Student: The target is gamma-glutamylcyclotransferase from Sphingobium: MNSTGVHLFVYGTLRRGSTSPMAALLDAQSQRIGTAQARGSLYALHGYPGFLPDGGEDWVIGDLFSILPEQAEPVLSALDDYEECSPAFPQPHEYRRAMVEVNIQGEILDAWTYVYAWPTTGLTRIKSGDWLAWSS

The starting design is a 76-residue minibinder: DEYMFLKVGVVMGKQYKEFTKKFGSNPRAMKEVNDFFQGKVPLAAEYRDDAEKLEEILEEVLREYQEILDKWEALQ

Where do they meet?

Tutor: Binder helix 1 lies across two mostly helical stretches of the target, T19 to Q29 and Q71 to Y82. Helix 2 meets target P21 and L25, and a binder loop reaches target A28 and Q29. Every structure and outcome here comes from a model's prediction of the interface, so nothing is measured.

Student: Let's call the running best the template. I'm deciding whether to order V10T+V41A. Is this candidate predicted to bind better or worse than the starting template?

Tutor: Far worse. Binder V10 nestles among target M22, A78, D81 and Y82, whereas threonine only grazes M22 and A78. Alanine at 41 gives up packing against target P21 and L25. Both substitutions remove nonpolar surface, which probably explains the drop, though their effects can't be separated.

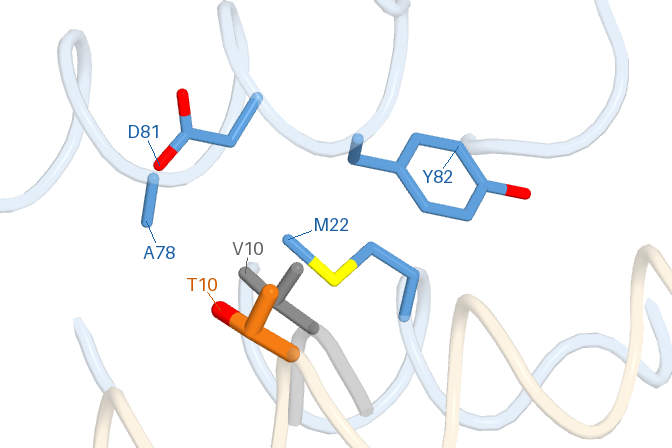
V10T beside target M22, A78, D81 and Y82, with the old side chain gray, the new one orange and target residues blue. The close-ups each come from a single predicted structure, whose polar contacts are dashed; the discussion ignores those that don't recur across predictions.

Student: Would N34H be expected to hold the target more firmly?

Tutor: No, about as firmly. Histidine rests against target T19, which the asparagine only brushes, but that extra contact with the loop seems to add little. The template keeps N34.

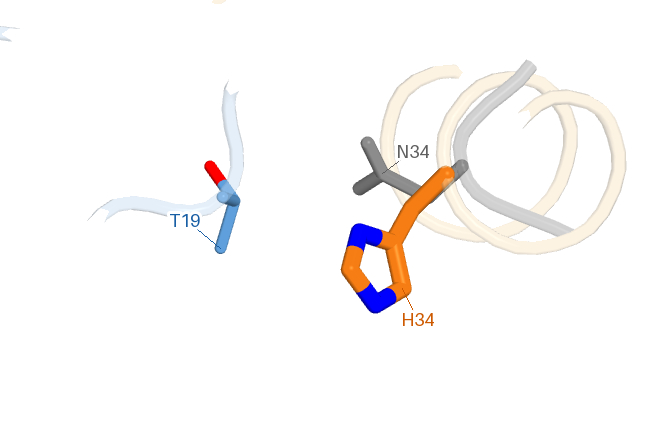
N34H beside target T19.

Student: Is predicted binding worse or better with M12I+N34L?

Tutor: Much worse. Isoleucine still meets target P21, and leucine stays marginal at target T19. Elsewhere, binder V10, Y16 and V41 lose their packing against target M22, T19 and P21, respectively. That suggests a shifted fit, which either substitution could cause.

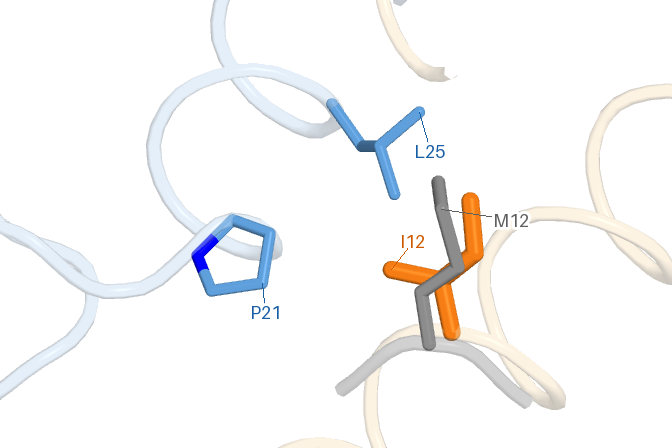
M12I with target P21 and L25.

Student: Is R63K a gain-of-affinity substitution in the model?

Tutor: No, predicted affinity is essentially unchanged. This position is on binder helix 3, where neither arginine nor lysine makes lasting contact with the target, and the positive charge is preserved.

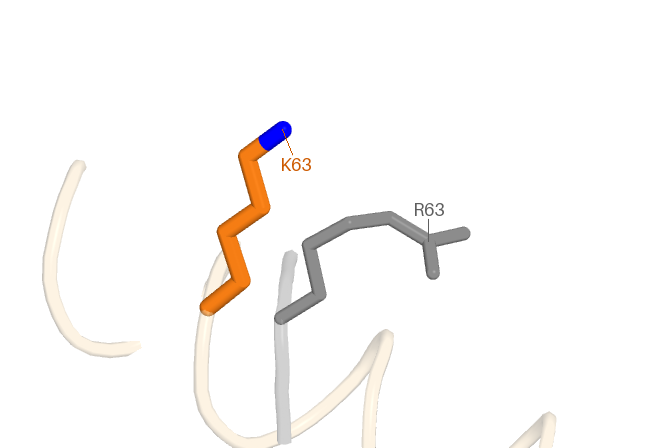
R63K, with no target residue near enough to draw.

Student: Should F37L be avoided?

Tutor: Yes, predicted binding drops sharply. Both side chains reach target P21 from helix 2, so the contacts alone don't explain it. Aromatic faces often stack well against proline rings, and leucine may be a poor replacement for that surface.

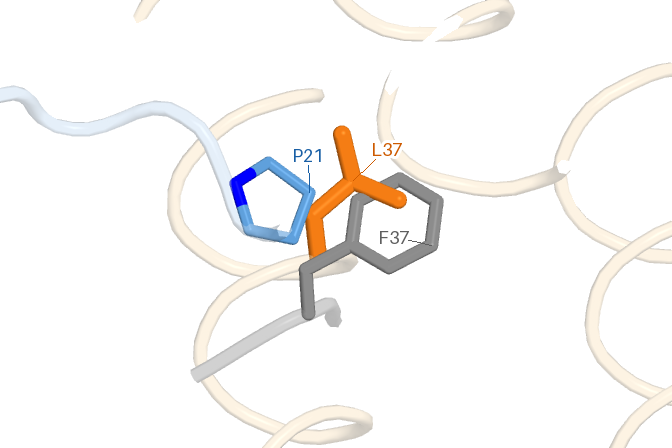
F37L next to target P21.

Student: Suppose I order Y16R. Should I expect better or worse binding than the template's?

Tutor: Worse; predicted binding drops. On helix 1, Y16 hydrogen-bonds to target T19 and lies along T19, S20 and P21. Arginine keeps a hydrogen bond to T19 but packs only against P21, so the ring's broad coverage of this stretch probably matters.

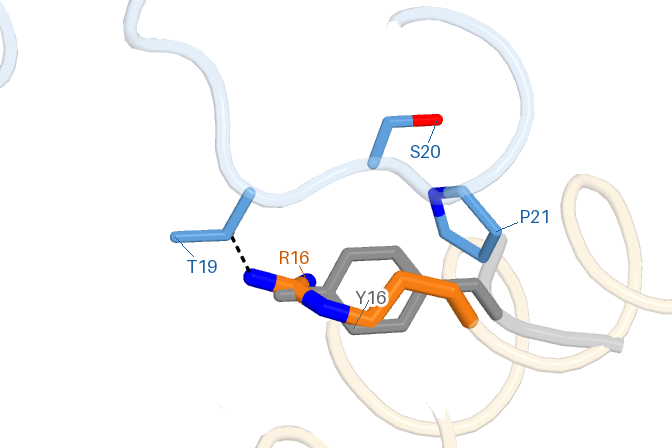
Y16R with target T19, S20 and P21.

Student: Does R48L leave the target more firmly bound in the model?

Tutor: No, less firmly. From the binder loop, R48 hydrogen-bonds to target Q29 and the backbone of A28. Leucine's side chain can form neither bond and merely skims Q29, which likely accounts for the loss.

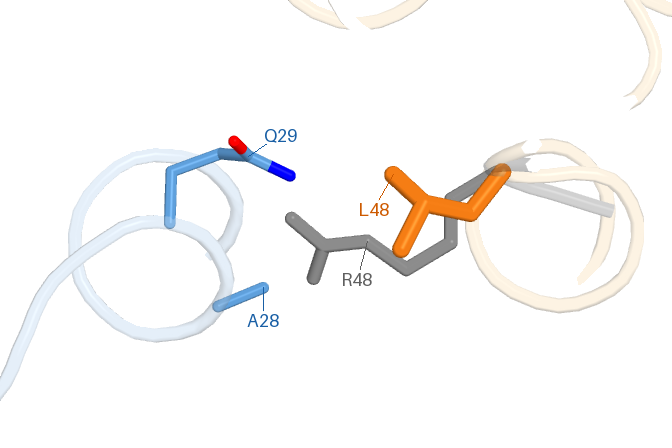
R48L near target A28 and Q29.

Student: Is computed binding worse or better with F5Y?

Tutor: Better, so this becomes the template. Both rings sit on helix 1 against target L25, A28 and Q29, while neighboring binder L6 trades target V75 for L25. A hydroxyl may suit this partly polar patch, although no new hydrogen bond appears in this candidate to explain the gain.

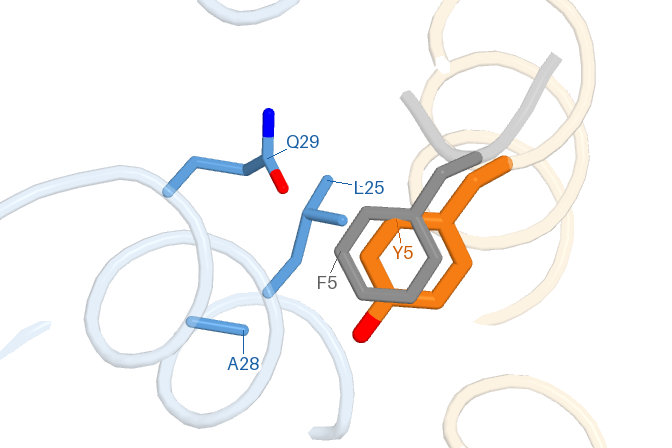
F5Y with target L25, A28 and Q29.

Student: Does L6Y+T20Y bring a predicted gain of affinity?

Tutor: No, a large reduction. Tyrosine at 6 exchanges target L25 and P74 for L26 and V75, while position 20 still only grazes target G47. Some contacts form elsewhere, but binder Y5 loses target A28, and binder K14 loses its salt bridge to target D81. The bigger ring at 6 may displace helix 1, though T20Y could contribute.

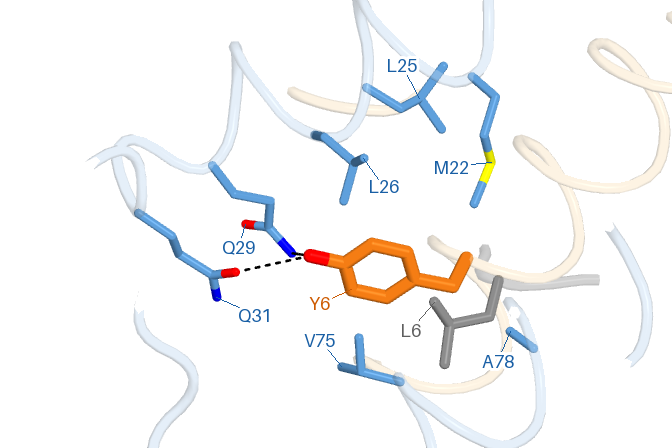
L6Y among target M22, L25, L26, Q29, Q31, V75 and A78.

Student: Should I avoid E2L+A45L?

Tutor: No, it boosts predicted binding, and both substitutions join F5Y in the template. Binder E2 only brushes target Q29 and Q71, whereas leucine packs against both and P74. On helix 2, L45 lightly reaches target L25 and A28, where alanine has no stable contact. Binder Y5 also gains a hydrogen bond to target L25's backbone. Added nonpolar coverage plausibly helps, but neither leucine can take sole credit.

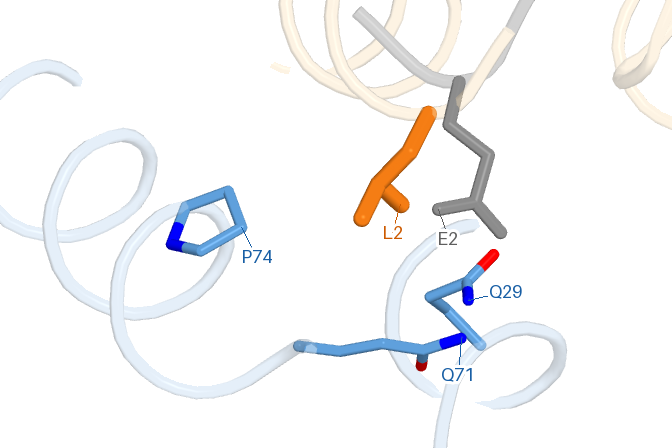
E2L beside target Q29, Q71 and P74.

Student: I'm considering ordering F37I. Is it predicted to bind better or worse than this template?

Tutor: Worse. Isoleucine still touches target P21, while binder M12 slips off target L25. As with leucine, being hydrophobic seems insufficient here, which strengthens the case for an aromatic ring against the proline.

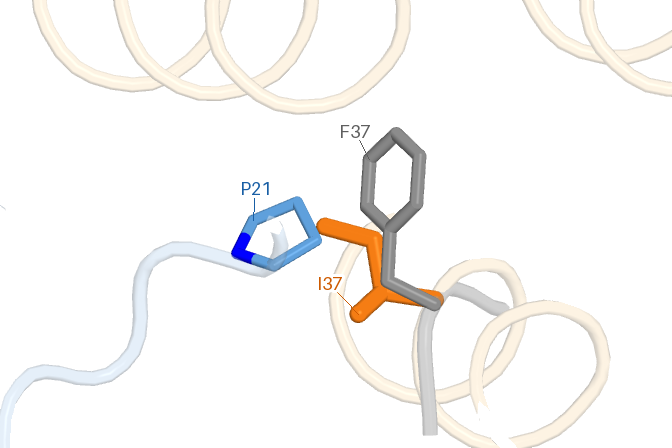
F37I next to target P21.

Student: I'm curious whether Y5N+K17R gives a firmer modelled hold.

Tutor: No, a far weaker one. Asparagine hydrogen-bonds to target Q29 but gives up tyrosine's packing and its bond to target L25's backbone. Binder L2 and L6 also lose target P74. Arginine at 17 keeps lysine's contacts with target Y82 and adds Y48, so the missing ring is the likelier cause, though it isn't isolated.

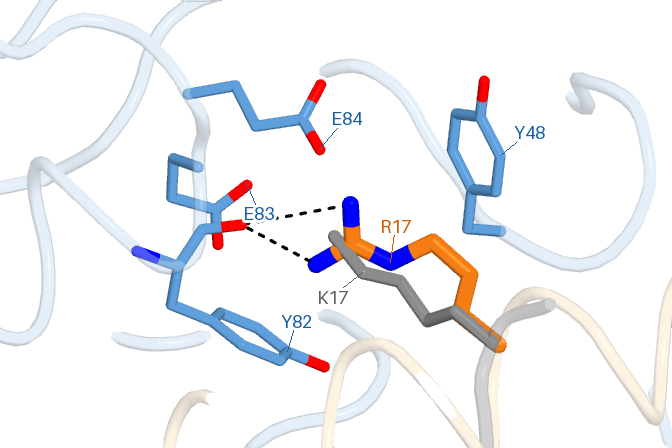
K17R with target Y48, Y82, E83 and E84.

Student: With L6V, is binding expected to be worse or better?

Tutor: Worse. Binder L6 spans target P74, V75 and A78, and valine retains only the latter two. It is one carbon smaller and probably underfills this nonpolar patch.

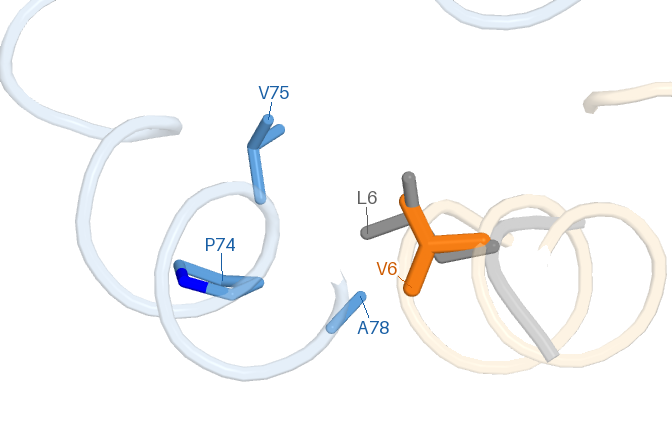
L6V beside target P74, V75 and A78.

Student: Does Y5R+Y16W raise predicted affinity?

Tutor: No, it lowers it greatly. Arginine replaces Y5's packing and backbone bond with a hydrogen bond to target Q29. Tryptophan preserves Y16's contacts and adds target T13, yet binder V10 loses target Y82. Losing the ring at 5 again looks costly, but tryptophan's bulk can't be cleared of blame.

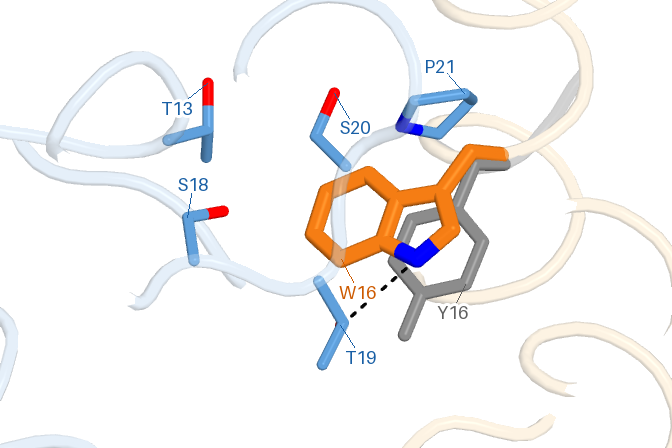
Y16W with target T13, S18, T19, S20 and P21.

Student: Is L6E one to avoid?

Tutor: Yes, computed binding falls steeply. Glutamate keeps target V75 and A78 and hydrogen-bonds to Q29, but loses P74. Binder L2, V10 and V41 each lose a contact too. Placing a charge against that nonpolar surface probably costs more than the bond returns.

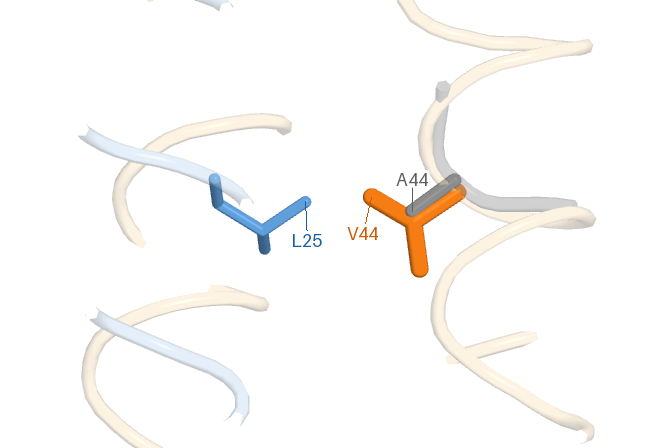
L6E near target Q29, P74, V75 and A78.

Student: If I order Y3W+A44V, is better or worse binding predicted?

Tutor: Neither; it's about the same, and the template stays. Tryptophan loses binder Y3's contact with target P74. Valine at 44 settles against target L25, which alanine only skims, and binder L45 joins it as M12 and V41 let go. The gains and losses may simply cancel.

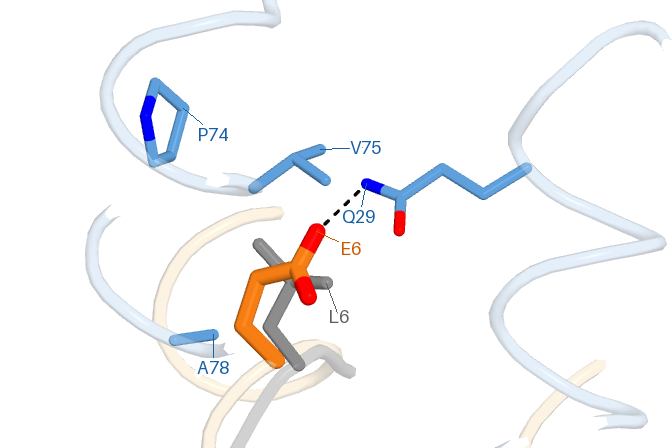
A44V beside target L25.

Student: Would Y5S+K21W grip the target more firmly, by prediction?

Tutor: No, less firmly. Serine hydrogen-bonds to target Q29 but lacks tyrosine's packing and backbone bond, and binder R48 loses its bond to target A28. Tryptophan at binder position 21 leans on target H46, which lysine hardly reaches. This fits a need for a ring at 5, though again two substitutions come together.

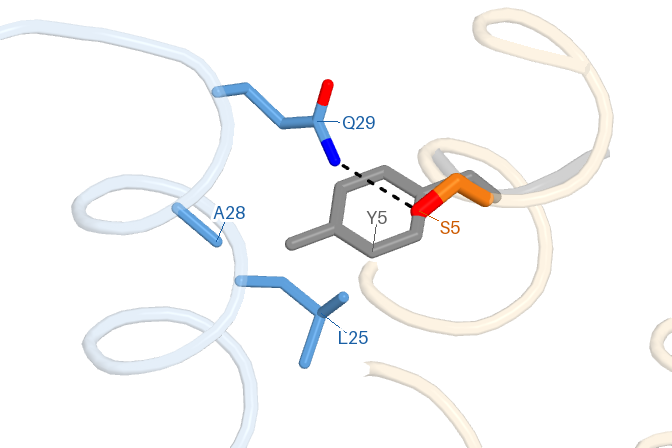
Y5S with target L25, A28 and Q29.

Student: Is modelled binding worse or better with V8W+K14Y?

Tutor: Worse. On helix 1, tryptophan makes fuller contact with target L25 than valine does, while binder M12 loses that partner. Tyrosine at 14 keeps target E84 but loses Y82 and the hydrogen bond to D81's backbone. Binder E18 also ends up near the like charge of target E84. Lysine probably suits this acidic edge better, although crowding by tryptophan could also matter.

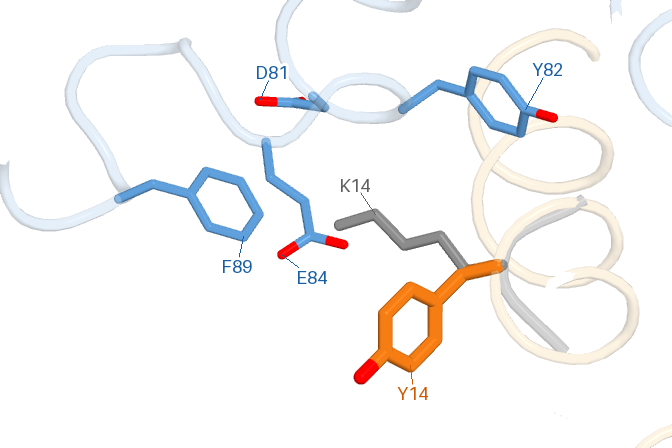
K14Y near target D81, Y82, E84 and F89.

Student: Which candidate is best overall?

Tutor: E2L+F5Y+A45L, which has a confidently modelled interface and is predicted to bind far better than the start: DLYMYLKVGVVMGKQYKEFTKKFGSNPRAMKEVNDFFQGKVPLALEYRDDAEKLEEILEEVLREYQEILDKWEALQ

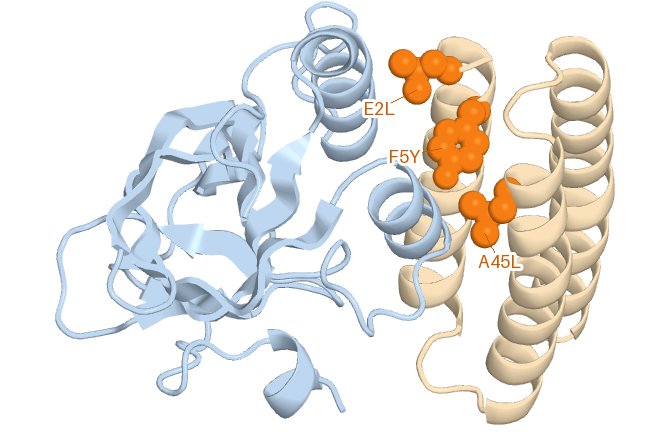
The whole final complex, with the target pale blue, the binder pale orange and side chains that differ from the start as orange spheres.

Student: So what does this target want from a binder?

Tutor: The predictions favor a closely fitted, largely nonpolar face on helix 1. That means tyrosine at 5 against target L25 and Q29, and leucine at 6 against target P74, V75 and A78. Leucines at 2 and 45 are favored as a pair, and the support for valines at 10 and 41, and for M12, also comes from paired substitutions. Around target P21, the model prefers the binder's aromatic Y16 and F37.

At the edges, it favors hydrogen-bond donors: binder R48 toward target A28 and, less certainly, binder K14 and K17 toward the backbone of target D81 and Y82. The predictions argue against giving up the rings at 16, 37 and probably 5, making 48 nonpolar, or making 6 smaller, acidic or perhaps bulkier. An extra contact seldom appears to repay the loss of established packing.